Mutations in an antibody Fv modelled against Haloquadratum ribonuclease H

The target is a type 1 ribonuclease H from Haloquadratum, possibly a single domain of the full protein. The site was a largely helical surface in its C-terminal half, with adjoining loops and a strand. All structures and outcomes described here were computed, and none was tested experimentally.

Target sequence: MSTDNNRLILTADGAASNNQSQTDRKAGIGYVISSAGTKITEQSQFLGQGELYTNNFAEYRAVIQGLEWIRQDYDLSSVSVDIHTDSQLLINQVRGEYSTNEPHLVEQRNTLQDLVSECDECQFKHVSESDENLVGRADTLASEATQQ

Starting Fv: VH: QVQLTESGPGLVAPSQSLSITCTVSGFSGTNFIVHWVRQPPGKGLEWLVVIWLFGGTFYNSALKSRLSISKDNSKSQVFLKMNSLQTDDTAMYYCARLWTMSYWGQGTTLTVSS VL: DIELTQSPATLSVTPGDSVSLSCRASQSVYSALHWYQQKSHESPRLLIKYASTLESGIPSRFSGSGSGTDFTLSINSVETEDFGMYFCQQGYSEIGTFGGGTKLEIK

Heavy- and light-chain residues carry the prefixes H: and L:, and target residues have none. Numbering runs sequentially along each chain and follows no antibody scheme.

In the starting model, the Fv lay along the helix spanning P103 to E118. The light chain covered its beginning, CDR-H3 met N110 and D114 in the middle, and CDR-H1 reached the far end. CDR-H2 lay between this helix and R95.

(1) L:Y30->I was expected to hurt binding. This CDR-L1 residue packed against P103 as either tyrosine or isoleucine. A flat aromatic face may suit the proline ring better than a branched aliphatic chain does.

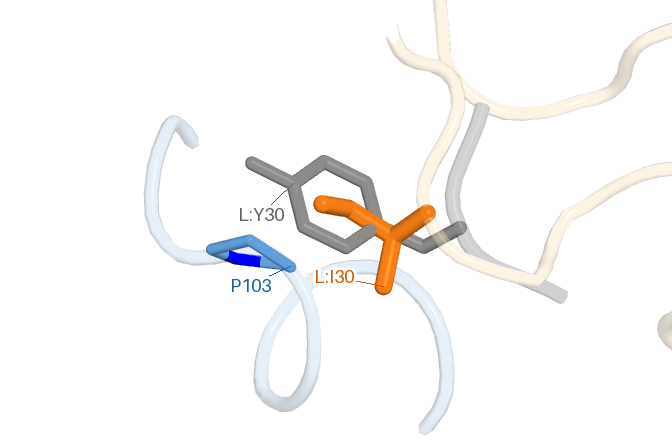
L:Y30->I beside P103, with the old side chain in gray, the new one in orange and the target in blue. In every panel, a dashed line is a polar contact in that particular model; some don't hold up in repeat predictions, and the text doesn't count them.

(2) H:F58->M was expected to make little difference. The CDR-H2 phenylalanine only grazed G96, and methionine found no lasting contact. Elsewhere, H:W99 gained packing on D114, while H:F27 lost S77 and L:Y92 lost V106. The mutation was not kept.

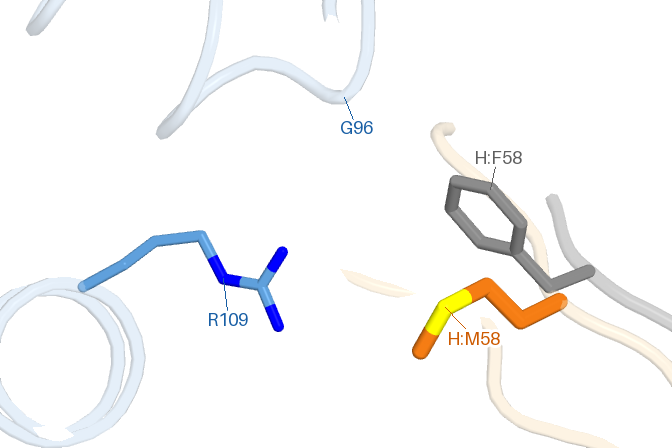
H:F58->M, shown with G96 and R109.

(3) H:F58->Y also left predicted binding about the same and was dropped. Tyrosine brushed G96 just as phenylalanine had. Together with the methionine variant, this suggested that the position contributed little.

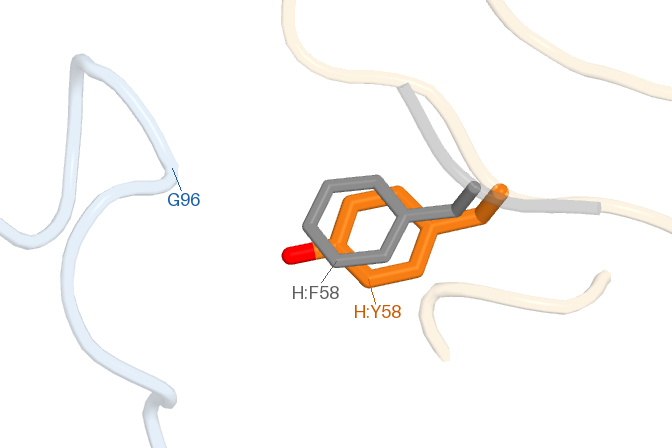
H:F58->Y, shown with G96.

(4) With L:Y50->L, the Fv was expected to be a weaker binder. The CDR-L2 tyrosine had packed against E107, whereas leucine made no consistent contact. The shorter, purely nonpolar side chain probably could not reach or complement this polar stretch of helix.

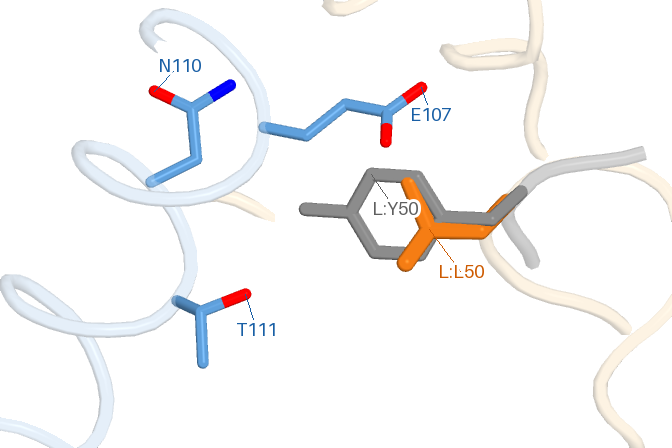
L:Y50->L, shown with E107, N110 and T111.

(5) H:W99->Y had no clear effect on predicted binding and was not adopted. In CDR-H3, tyrosine reproduced the tryptophan's packing and hydrogen bond with N110 and its backbone hydrogen bond to D114. H:F54 additionally packed on V94. These interactions evidently did not require an indole ring.

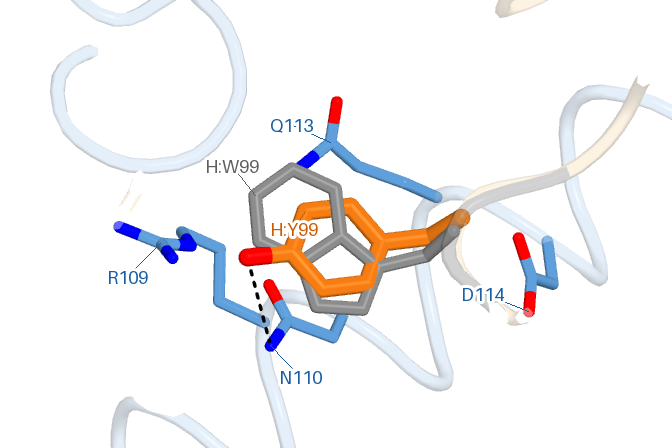
H:W99->Y, shown with R109, N110, Q113 and D114.

(6) H:T30->H was expected neither to help nor to hurt. The CDR-H1 threonine had only skimmed D120, and histidine formed a hydrogen bond with it. That bond joined the two backbones and made no use of the imidazole. Threonine was retained.

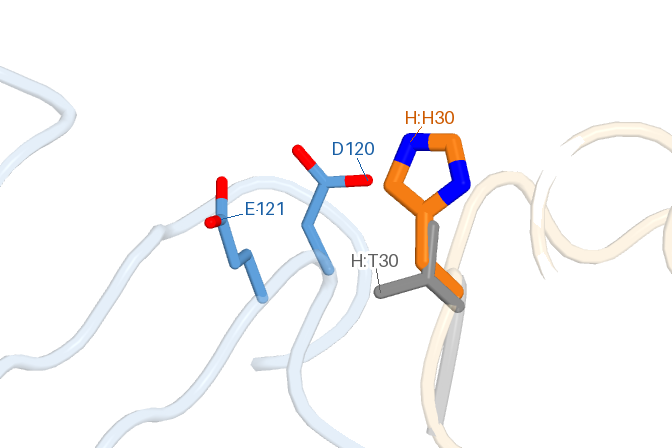
H:T30->H, shown with D120 and E121.

(7) H:G56->Y gave a variant expected to bind about as well as the starting design, so it was set aside. The CDR-H2 glycine scarcely reached R95, while tyrosine packed against R95, G96 and E97. Covering more of this polar surface brought no evident benefit.

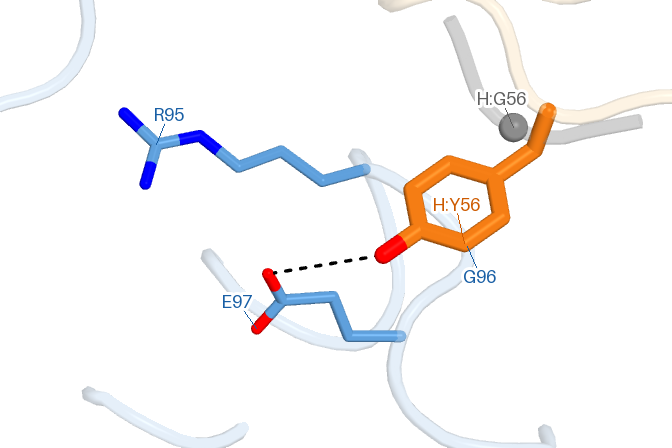
H:G56->Y, shown with R95, G96 and E97.

(8) Predicted binding was essentially unchanged by H:R97->K. The CDR-H3 arginine had donated a hydrogen bond to the backbone of S117, which lysine, though still positively charged, only brushed. The bond therefore appeared dispensable, but arginine stayed.

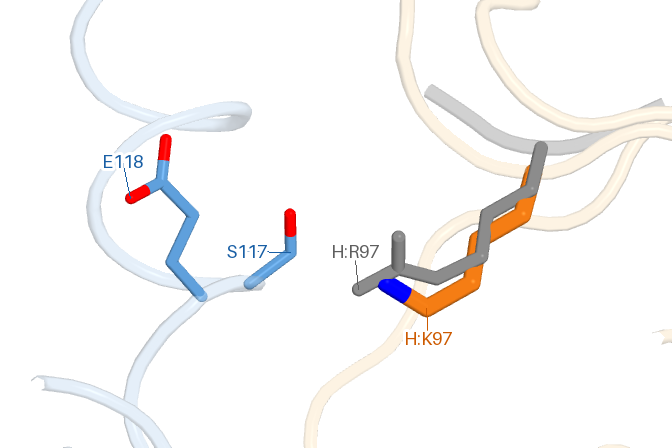
H:R97->K, shown with S117 and E118.

(9) L:G91->T was expected to be neutral and was not carried forward. This CDR-L3 position hydrogen-bonded to N110 through its backbone, which threonine could do as well as glycine. H:W99 gained packing on D114, without apparent benefit.

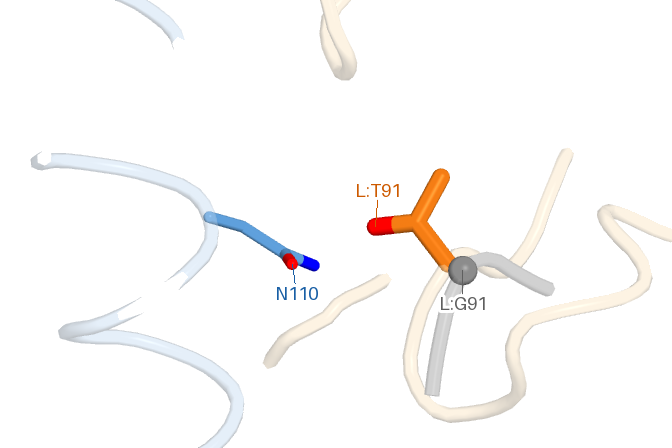
L:G91->T, shown with N110.

(10) L:Y50->F was expected to hurt. Phenylalanine preserved the packing on E107, so the contacts did not explain the outcome. Because only the hydroxyl had been removed, the result suggested that this position needed a polar tip as well as the reach that leucine had lacked.

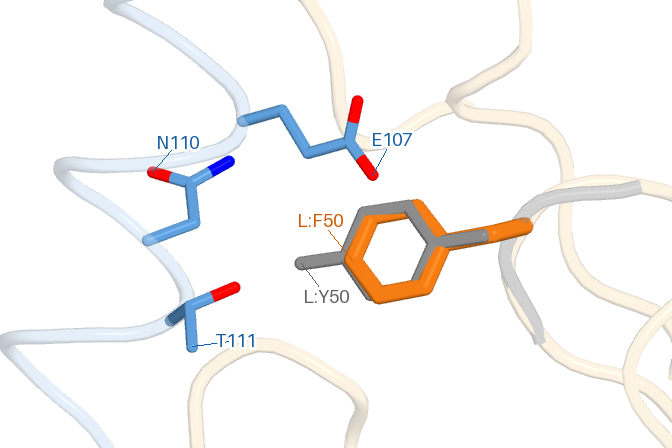
L:Y50->F, shown with E107, N110 and T111.

(11) H:F27->L was expected to leave binding much as it was. The CDR-H1 phenylalanine had packed on S77, E118 and C119, whereas leucine lay only loosely against S117 and C119. New packing of H:N31 on C122 may have offset the loss. The starting sequence remained the best design so far.

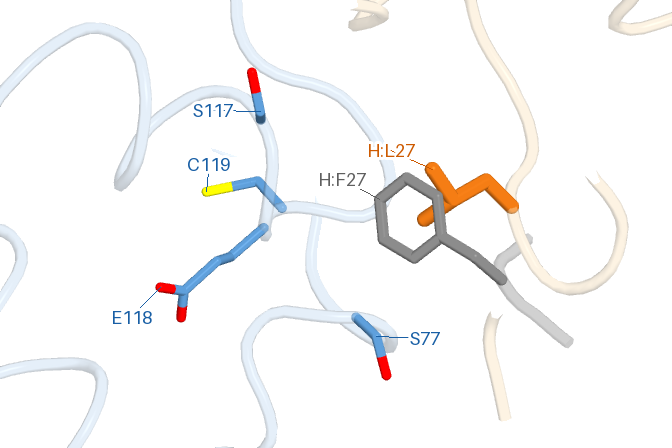
H:F27->L, shown with S77, S117, E118 and C119.

(12) H:L53->P produced what was expected to be a stronger binder, and it became the best design so far. The CDR-H2 leucine had packed on Q113, V116 and S117. Proline kept only Q113, but neighbouring H:F54 gained packing on V94 and V116. The compact, rigid proline may have shaped the loop and made room for the phenylalanine to settle against these hydrophobic side chains.

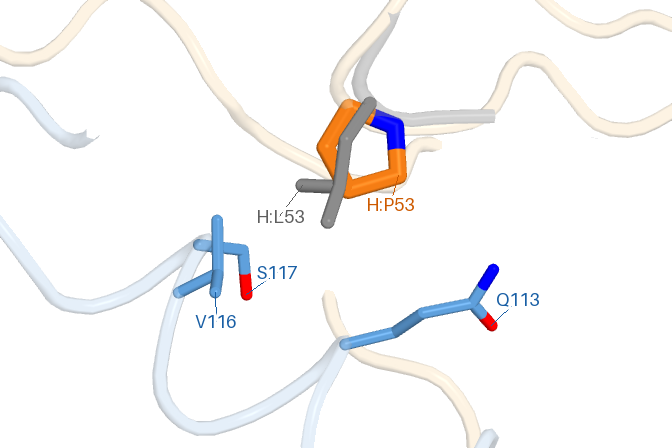
H:L53->P, shown with Q113, V116 and S117.

(13) H:G56->A, added to the proline variant, was expected to help and was kept. Alanine lightly touched G96 as well as R95, too small a difference to explain the result. Replacing glycine may have restrained CDR-H2. Tyrosine had brought no gain here, so either a small side chain was preferable or the benefit depended on H:P53, which the tyrosine variant lacked.

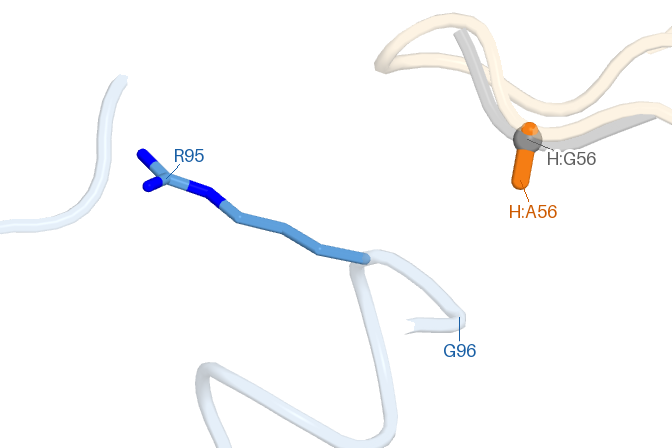
H:G56->A, shown with R95 and G96.

(14) L:Y50->D was expected to give a weaker binder than the best design so far, and tyrosine was retained. Aspartate lost the packing on E107 and formed no stable contact in its place. Like leucine, it was short, and its negative charge was probably unwelcome near the glutamate.

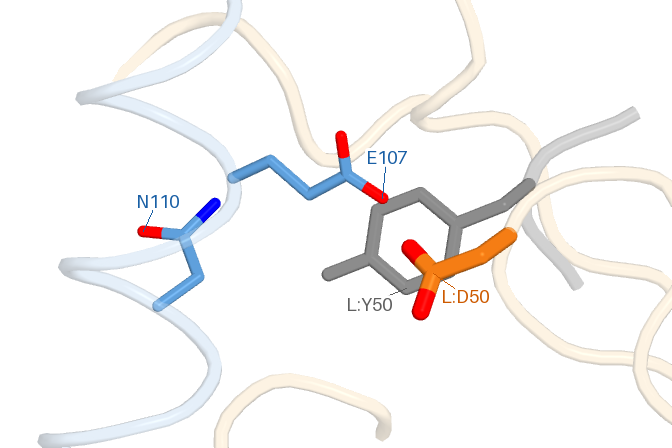
L:Y50->D, shown with E107 and N110.

(15) H:W99->S was expected to help, and it was adopted. In the best design so far, tryptophan had hydrogen-bonded to N110 and Q113. Serine gave up those bonds, kept the packing on N110 and the backbone bond to D114, and added a side-chain hydrogen bond to D114. L:Y50 also gained a hydrogen bond to N110. Meanwhile, H:W52 lost its packing on R95, H:R97 its bond to the S117 backbone, and L:G91 its backbone bond to N110. Since tyrosine had been neutral here in the starting design, the gain plausibly came from a small residue placing its hydroxyl by the aspartate and opening N110 to L:Y50.

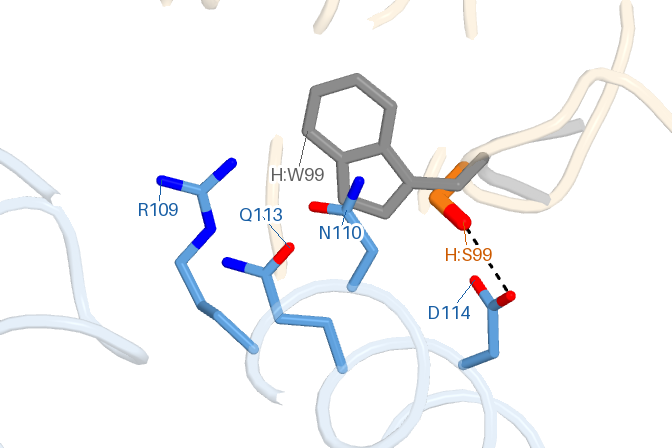
H:W99->S, shown with R109, N110, Q113 and D114.

The best design overall carried H:L53->P + H:G56->A + H:W99->S. It was expected to be a far stronger binder than the starting Fv, and its interface was predicted with confidence.

Final Fv: VH: QVQLTESGPGLVAPSQSLSITCTVSGFSGTNFIVHWVRQPPGKGLEWLVVIWPFGATFYNSALKSRLSISKDNSKSQVFLKMNSLQTDDTAMYYCARLSTMSYWGQGTTLTVSS VL: DIELTQSPATLSVTPGDSVSLSCRASQSVYSALHWYQQKSHESPRLLIKYASTLESGIPSRFSGSGSGTDFTLSINSVETEDFGMYFCQQGYSEIGTFGGGTKLEIK

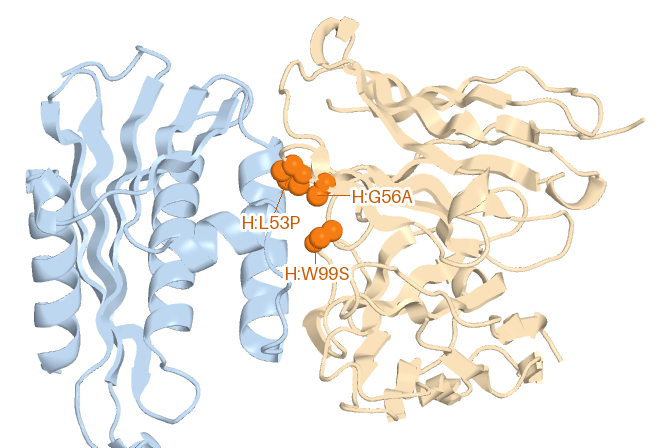
The final complex, with the target in pale blue, the Fv in pale orange and the side chains that differ from the start as orange spheres.

For this target, the predictions favored aromatic residues over the beginning of the helix, with L:Y30 on P103 and L:Y50 against E107 and N110. In the middle, they favored a small hydrogen-bonding residue, H:S99, facing D114. In CDR-H2 they favored the compact H:P53 and H:A56, with H:F54 packed on R95, V116 and F124. The modelled interface also rested on L:Y92 at N101, P103 and V106, H:W52 at G96, R109 and Q113, H:I33 at Q113 and S117, H:L98 at D114, H:S28 at D120, and H:N31 at V116 and C122. Like H:F54, these were never mutated, so their side-chain requirements remained untested.

The predictions disfavored isoleucine at L:Y30 and every replacement tried at L:Y50, whether aliphatic, acidic or aromatic without the hydroxyl. The substitutions tried at H:F27, H:T30, H:F58, H:R97 and L:G91 were tolerated but offered no expected gain. Overall, the predictions favored keeping the light-chain tyrosines and fitting small residues into CDR-H2 and CDR-H3 over adding bulk for extra contact.